A Helical Binder on an OsmC Family Peroxiredoxin: What Each Swap Taught

Start with a histidine. It sits on a helix of a bacterial OsmC family peroxiredoxin, our target, beside a run of small alanines, and it can offer a binder both an aromatic ring and a polar edge. Proteins of this family are best known for helping bacteria detoxify peroxides. The chain shown may be only one domain of the protein.

Target sequence: MSHISTVRYTGNLHNDLTHLQSGDTISTDAPTDNNGKGEAFSPTDLLATSLAACALTIMGMKADDLSVGLAGARAEVGKEMAANPRRVAKVTVDFYLNADLDERSRAVLEAAAHTCPVAKSLSADLVQEFVFHYE

That histidine is His114. Around it lay a mostly nonpolar patch, Ala107, Val108, Ala111 and Ala112, with Thr115 alongside. Charged residues ringed the patch: Lys62, Asp65, Glu103, Arg104, Glu110 and Lys120. The binder was a small helical protein that met this surface with its third and fourth helices.

Starting binder: MTLMERFRAMSPEERKAFMDSLSEDEATDAFMAMMDEYLEEIKGKSEEEQKELDEVLLDFTELFPDMLERKRAAAG

Predicted complex (target, then binder):
């Protein structure tokens, strides 16, 4: 089994992450409300944001199957933390999709969002809330 | 018999019971199968036949998020 990434702790609650196949890098900071600098995504910000990215990716695959365009779709991600233990309690994803999508396409894309691998991998206690806007 | 054919033949109560019987993994597999079968069946169909197939697919996809929400709530 090959590794997918490396993570290096650089001090001051900061990490550098490298995606090995592509060479792409990201950084993480602890959030300011947890003694961090807040100059990059926190690890739990990445977790929450990955749900939206995963959902949009699956929706894109279904849009291609339906021969409809999804390019330009966007999402806004909210995260709520719980205590005891500190954990992500809720992720809200607001999707903004083209109003020209017909009824069938809307239903398929909304269902598809719920099937993404990240959604299936998250804790059952973590509330996932998807809201779809057509503009 | 395809999943689309089975689902089409079910009453509304049977469709809900069928969906409720699925695990999350089975529900994902069912969605993927319904999509594949829909895309194949829609080829060469009249407008009336396409409309009927669309209605079956709509019912499945409308039940799908509700079923997942209920299963996730029960697990929490």
């Amino acid at each position: 089994m090959s590794h997918i990434s490396t993570v290096r702790y650089t001090g001051n609650l900061h990490n550098d992450l490298t995606h090995l196949q592509s060479g792409d890098t990201i950084s993480t900071d602890a959030p300011t409300d947890n003694n961090g600098k807040g100059e990059a995504f926190s690890p739990t910000d990445l977790l929450a944001t990955s749900l939206a990215a995963c959902a949009l990716t699956i929706m894109g695959m279904k849009a291609d199957d339906l021969s409809v365009g999804l390019a330009g779709a966007r999402a806004e991600v909210g995260k709520e933390m719980a205590a005891n233990p500190r954990r992500v309690a809720k992720v809200t994803v607001d999707f903004y999709l083209n109003a020209d999508l017909d009824e069938r396409s809307r239903a398929v894309l909304e269902a598809a969002a719920h099937t993404c691998p990240v959604a299936k991998s998250l804790s059952a206690d973590l509330v996932q809330e998807f809201v779809f806007h057509y503009e | 018999m395809t999943l689309m054919e089975r689902f089409r033949a079910m009453s509304p109560e049977e469709r809900k019971a069928f969906m409720d019987s699925l695990s999350e993994d089975e529900a994902t597999d069912a969605f993927m199968a319904m999509m594949d079968e829909y895309l194949e069946e829609i080829k060469g169909k009249s407008e009336e036949e396409q409309k009927e197939l669309d209605e079956v697919l709509l019912d499945f996809t409308e039940l799908f998020p509700d079923m997942l929400e209920r299963k996730r709530a029960a697990a929490g």

In the starting model, binder Phe31, Met35, Leu57 and Phe64 covered the nonpolar patch, Asp25 formed a salt bridge with target Lys120, and Pro65 and Leu68 rested on His114. Nothing here was measured; the structures and the binding effects alike were predicted by computer. In each round, swaps were made on the best design so far, which I'll call the incumbent.

The first round tried Met35Lys/Leu57Tyr. The pair was far inferior by the score, so the incumbent stayed. Met35, on helix 3, had lain against target Lys62 and Val108, and Leu57, on helix 4, against Val108. With both swaps in place the model could not settle on a binding pose, so there were no new contacts to read. A lysine brought near Lys62 would probably be repelled, but the round can't separate that from the tyrosine's effect.

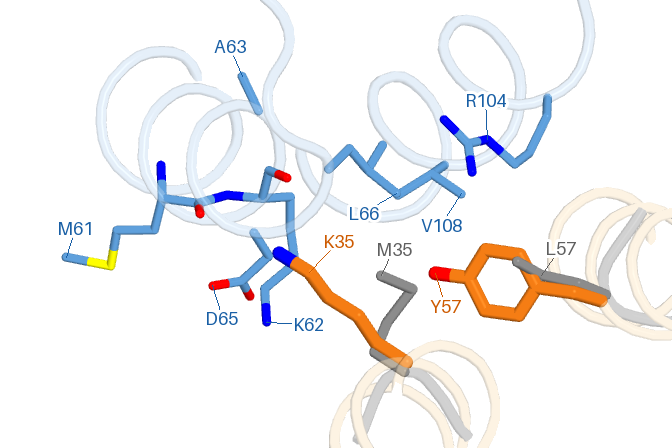
Met35Lys and Leu57Tyr laid onto the earlier pose, with old side chains gray, new ones orange, and target residues including Lys62, Arg104 and Val108 blue. Dashes in these pictures mark polar contacts in a single prediction; the discussion ignores those that don't recur across predictions.

Next came Pro65Leu, on helix 4. Predicted binding was far stronger, and the leucine version became the incumbent. Pro65 had touched His114; Leu65 lay instead against Ala107, Glu110 and Ala111. Arg72 gained a hydrogen bond to the His114 side chain, while Phe31 let go of Ala112 and Thr115, and Thr61 of Ala111. The likely gain is a nonpolar side chain well matched to the alanines.

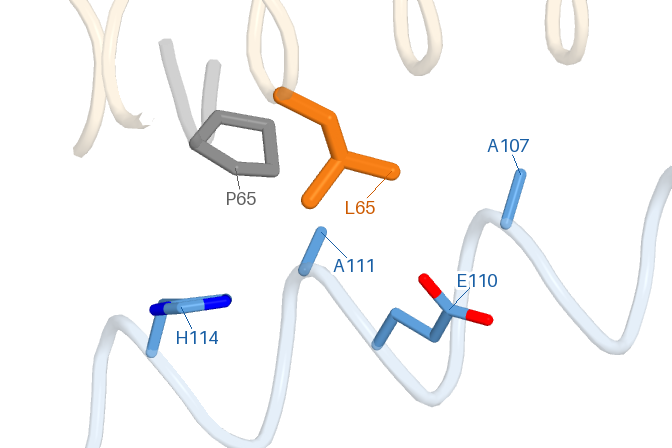
Pro65Leu beside target Ala107, Glu110, Ala111 and His114.

Then Lys51Ala, also on helix 4. By the score it was level with the incumbent, which was kept. Neither the lysine nor the alanine had any lasting contact with the target, so it is no surprise that removing a long charged side chain here changed little.

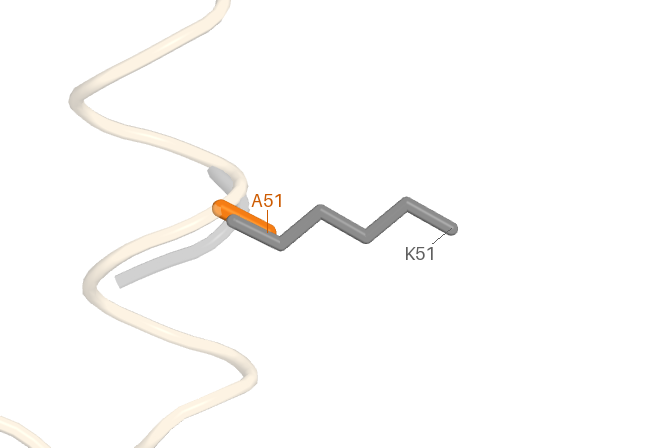
Lys51Ala, with no target residue close enough to be drawn.

The following round was Phe64Ile. It was expected to leave affinity about where it was, and the incumbent stayed. Phe64 had covered target Ala111 and Thr115; Ile64 held no steady contact. Elsewhere, Phe31 regained Ala112 and Arg72 formed a hydrogen bond to Gln128, though Glu69 now sat near the like-charged Glu110. Perhaps the new contacts made up for the lost ring.

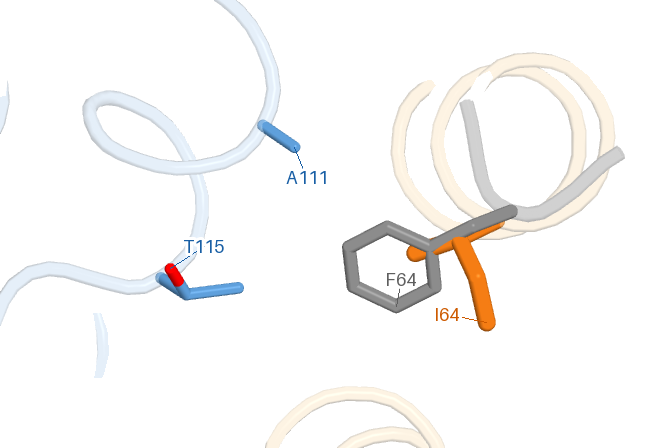
Phe64Ile beside target Ala111 and Thr115.

Back to position 65, with Leu65Met. This was predicted to bind worse, and the leucine was retained. Leu65 had reached Ala107, Glu110 and Ala111, whereas Met65 kept only Ala111 and added His114. Both side chains are nonpolar, so greasiness alone isn't enough; the longer, unbranched methionine probably fits the alanines less well.

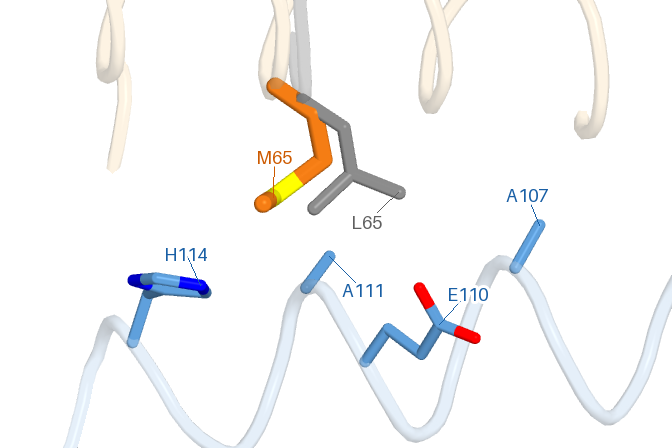
Leu65Met beside target Ala107, Glu110, Ala111 and His114.

Glu24Ile moved us to the start of the contact surface on helix 3. The swap was inferior by the score, and the incumbent stood. Glu24 had made only marginal contact with target Lys120, and Ile24 made none that lasted, even as Phe31 picked up Thr115. A plausible reason is the loss of a negative charge near a lysine.

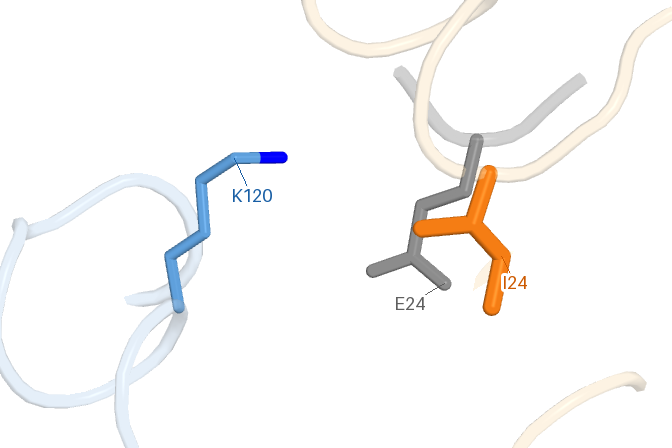
Glu24Ile beside target Lys120.

The same corner was tested again with Glu24Gln/Asp25Arg. Affinity was expected to fall by a large margin, so neither swap was carried forward. Asp25 had held the salt bridge with Lys120; Arg25 and Gln24 both lacked steady contacts. Met32 gained Thr115, but Leu57 lost Arg104 and Arg72 lost its hydrogen bond to His114. Two negative charges had gone and a positive one had arrived facing a lysine, which probably hurt, though the two swaps' shares are unknown.

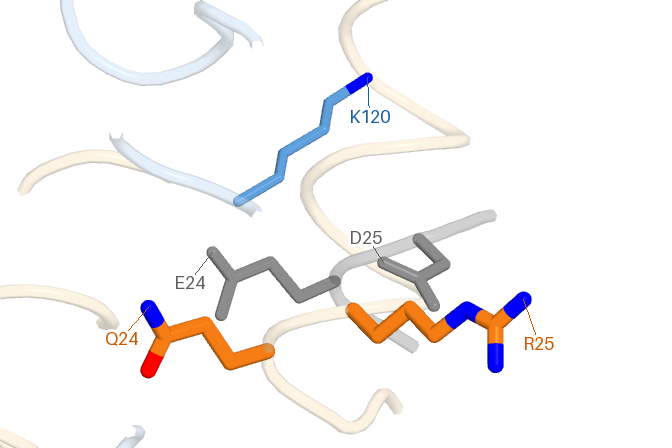
Asp25Arg and Glu24Gln beside target Lys120.

Another double followed, Thr28Gln/Leu65Thr. Predicted binding was weaker, and the incumbent held its place. On helix 3, Thr28 had packed against target Thr115; Gln28 still did, and its side chain added a hydrogen bond to that residue's backbone. Thr65, however, only grazed the surface Leu65 had covered. Phe31 gained Thr115, Tyr38 gained Arg104, and Glu69 replaced Arg72 as the hydrogen-bonding partner of His114. The smaller, more polar threonine is the likelier culprit, but Gln28 was never tried alone.

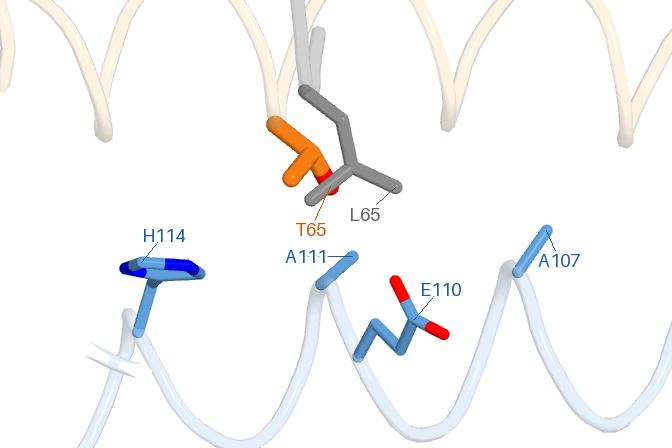
Leu65Thr beside target Ala107, Glu110, Ala111 and His114.

Phe64Glu returned to a position we had already seen. It was far inferior by the score, and Phe64 remained. The aromatic ring had rested on Ala111 and Thr115; with glutamate, the model found no pose it could trust. Since isoleucine had been tolerated here without steady contact, the trouble was probably the new negative charge beside a nonpolar surface, not simply the missing ring.

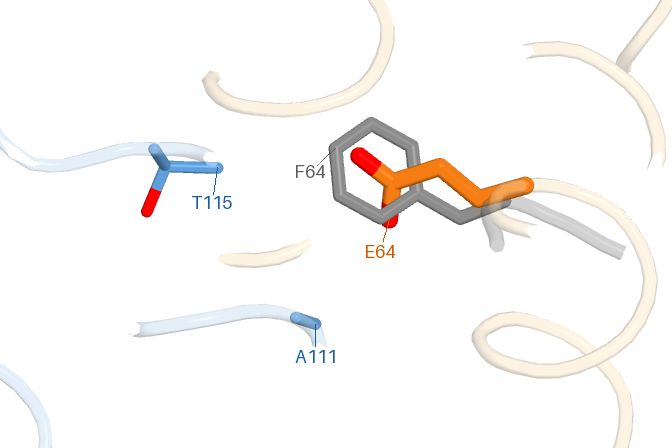
Phe64Glu laid onto the earlier pose, beside target Ala111 and Thr115.

Leu58Lys came next, on helix 4. It was predicted to bind far worse, and the incumbent was unchanged. Leu58 had packed against target Glu103. A lysine might have been expected to pair with that acid, yet Lys58 made no steady contact at all. Losing a nonpolar side chain may be part of the cost, but one lost contact doesn't fully explain so large a drop.

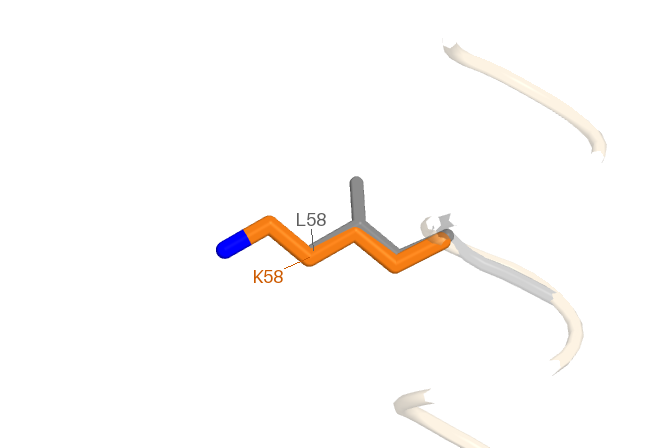
Leu58Lys, with the old binder laid onto the new pose and no target residue close enough to be drawn.

Near the end of helix 4, the round was Arg72Tyr. The change was expected to reduce affinity, so the arginine stayed. Arg72 had hydrogen-bonded to the His114 side chain; Tyr72 packed on Val127 and Gln128 instead. One reading is that the bulky ring settled on a less useful part of the surface, away from the histidine.

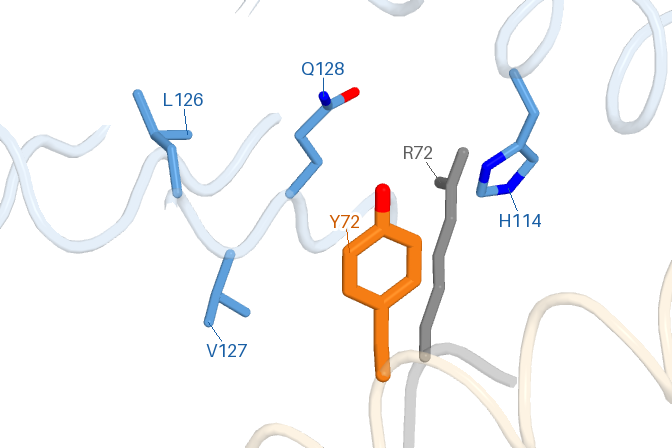
Arg72Tyr beside target His114, Leu126, Val127 and Gln128.

Met35Glu was a second look at position 35, this time alone. It came out inferior by the score, and the methionine was kept. Glu35 formed a salt bridge with target Lys62 and still packed on it, which looks attractive on paper. But it gave up Val108 and sat close to the like-charged Asp65. The salt bridge probably didn't repay the nonpolar contact it displaced.

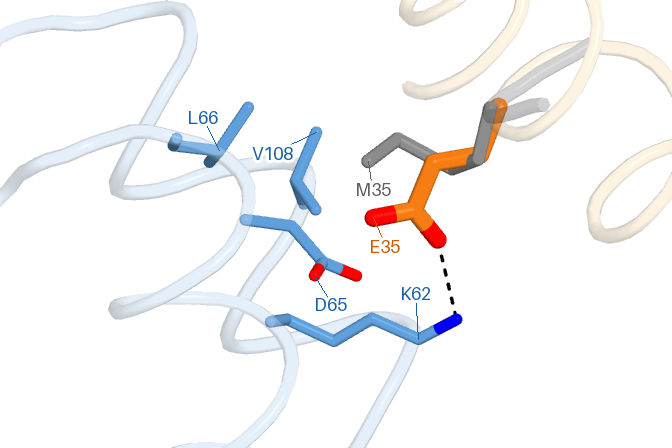
Met35Glu beside target Lys62, Asp65, Leu66 and Val108.

Then the double Leu39Phe/Leu65His. Predicted binding was far weaker, and both leucines stayed. Leu39, on helix 3, had packed on target Asp65, and Leu65 on Ala107, Glu110 and Ala111. No reliable pose emerged for the pair. The more polar histidine probably suited the alanines poorly, but the phenylalanine's part in this can't be told.

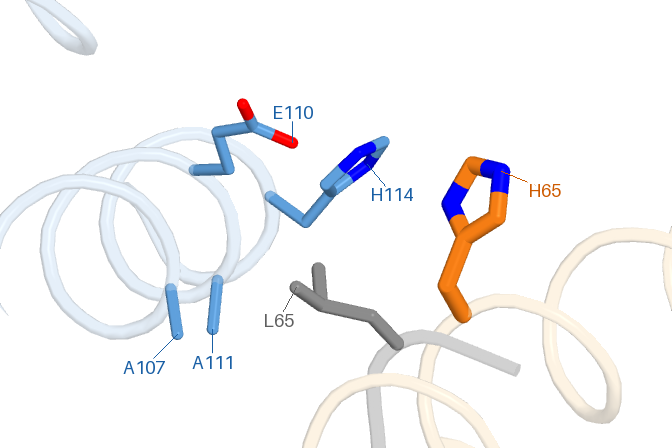
Leu65His beside target Ala107, Glu110, Ala111 and His114.

Arg72His gave position 72 another side chain. It scored on a par with the incumbent, which was left in place. The arginine's hydrogen bond to His114 gave way to faint contact with His114 and Gln128. So that hydrogen bond does not look essential in the model; a smaller polar side chain that stayed near the histidine seems to have sufficed.

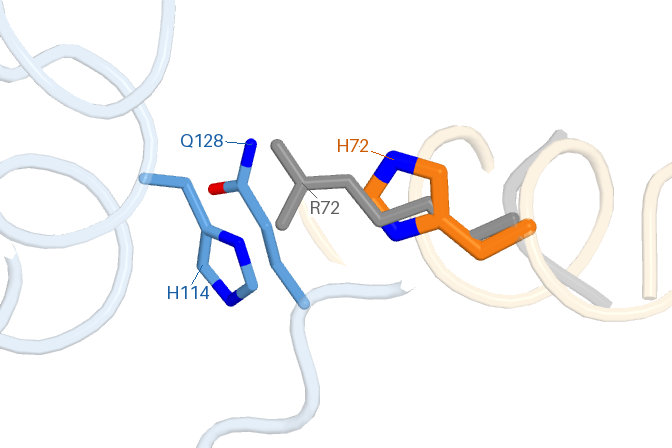
Arg72His beside target His114 and Gln128.

The next pair was Met35Lys/Phe64Ala. It was predicted to bind far worse, and the incumbent carried on. Once more the model gave no dependable pose, so Met35's contacts with Lys62 and Val108, and Phe64's with Ala111 and Thr115, had no readable replacements. Repulsion between Lys35 and Lys62 is a fair suspicion, but this lysine had only ever appeared with a partner swap.

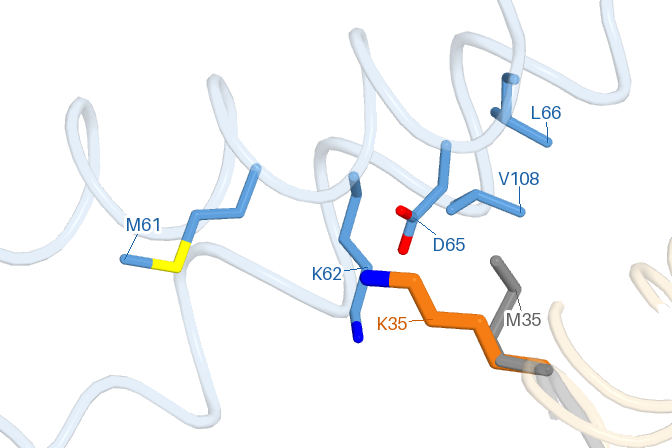
Met35Lys laid onto the earlier pose, beside target Met61, Lys62, Asp65, Leu66 and Val108.

Met32Lys/Leu39Trp stayed on helix 3. Affinity was expected to drop sharply, and neither swap was adopted. Met32 had lightly touched target Lys62 and Thr115; Lys32 kept only a light touch on Thr115. Trp39 still packed on Asp65, as the leucine had. Like charge near Lys62 may have contributed, but the contacts alone don't account for the size of the loss.

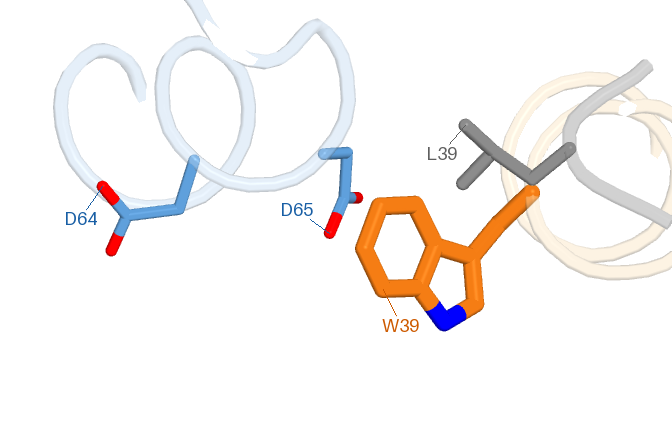
Leu39Trp beside target Asp64 and Asp65.

Position 32 came up again in Met32Asn/Thr61Ser. The pair was superior by the score, and together the two swaps became the new incumbent. Asn32 formed a hydrogen bond to target Lys62. On helix 4, Thr61 had packed on Ala107, and Ser61 covered both Ala107 and Val108. Phe31 regained Ala112 and Thr115, while Leu57 lost Arg104. An uncharged polar side chain plausibly suits Lys62 here, but the two swaps were never separated, so neither can claim the gain.

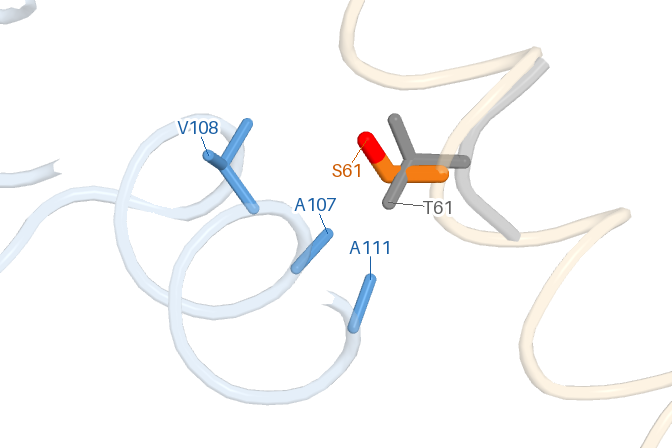
Thr61Ser beside target Ala107, Val108 and Ala111.

On this new incumbent, the round was Leu39Ile. It was predicted to bind about equally well, and the incumbent stayed as it was. Ile39 packed on target Asp65 just as Leu39 had, and Met35 gained contact with the same residue. Two nonpolar side chains of equal size appear interchangeable here.

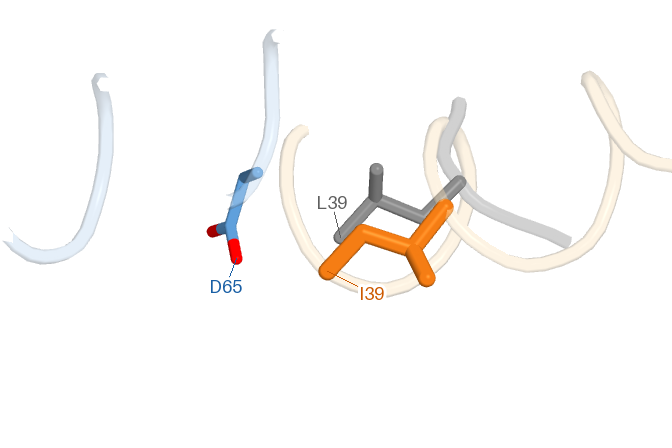
Leu39Ile beside target Asp65.

Then came Leu39Asn/Leu58Asn. The double was far inferior by the score, and both leucines remained. Asn39 kept its packing on Asp65 and added a hydrogen bond to it. Asn58 held on to Arg104 but lost Glu103, and Met35 gained Asp65. Trading two nonpolar side chains for polar ones probably cost more than the hydrogen bond returned, though the split between them is unknown.

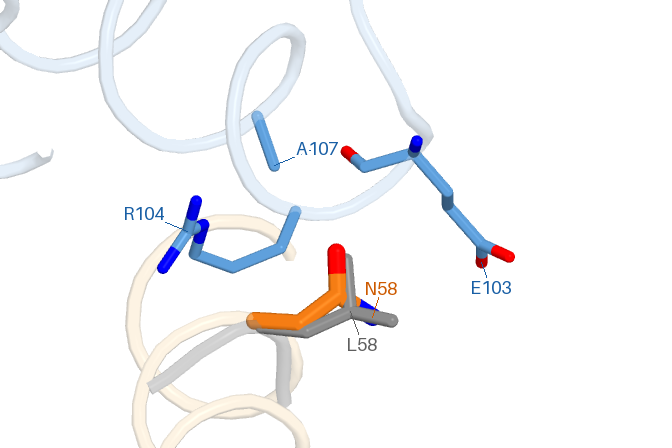
Leu58Asn beside target Glu103, Arg104 and Ala107.

That left the Met32Asn/Thr61Ser design, which also carried Pro65Leu, as the overall best. It was predicted to bind far better than the starting design, in a pose the model held with confidence.

Final binder: MTLMERFRAMSPEERKAFMDSLSEDEATDAFNAMMDEYLEEIKGKSEEEQKELDEVLLDFSELFLDMLERKRAAAG

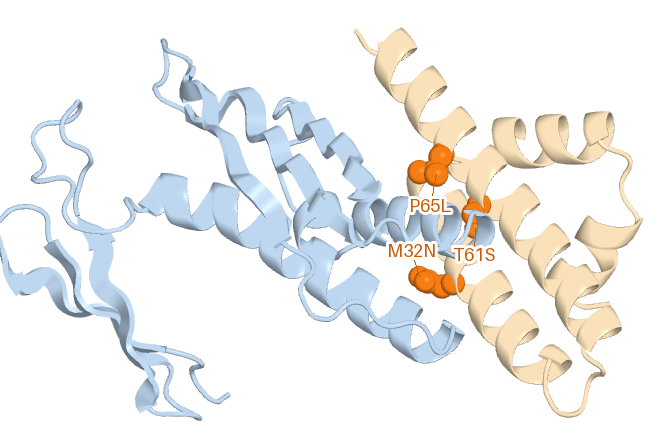
The whole final complex, target pale blue and binder pale orange, with the side chains that differ from the start shown as orange spheres.

So what does this target want from a binder? The predictions favor a nonpolar core with carefully placed charge at its edges. Position 65 mattered most clearly: leucine, against Ala107, Glu110 and Ala111, beat proline and methionine in direct comparisons, and threonine and histidine fared poorly in pairs. Position 35 favored methionine over glutamate, despite the salt bridge, and position 58 favored leucine over lysine. Position 64 accepted phenylalanine or isoleucine but not glutamate, and position 39 accepted leucine or isoleucine.

Near Lys120, the predictions favor keeping Glu24, and probably Asp25 with its salt bridge, though Asp25 was only changed alongside its neighbor. Near Lys62, asparagine at 32 with serine at 61 is favored as a pair. Near His114, position 72 can be arginine or histidine, but tyrosine looked worse. Position 51 made no contact and seems free to vary.

As for what to avoid, adding lysine at 32 or 35, close to Lys62, went badly each time, always with a second swap present. More broadly, a new hydrogen bond or salt bridge did not reliably pay for lost nonpolar contact. Whether any of these designs truly binds remains a question for the bench.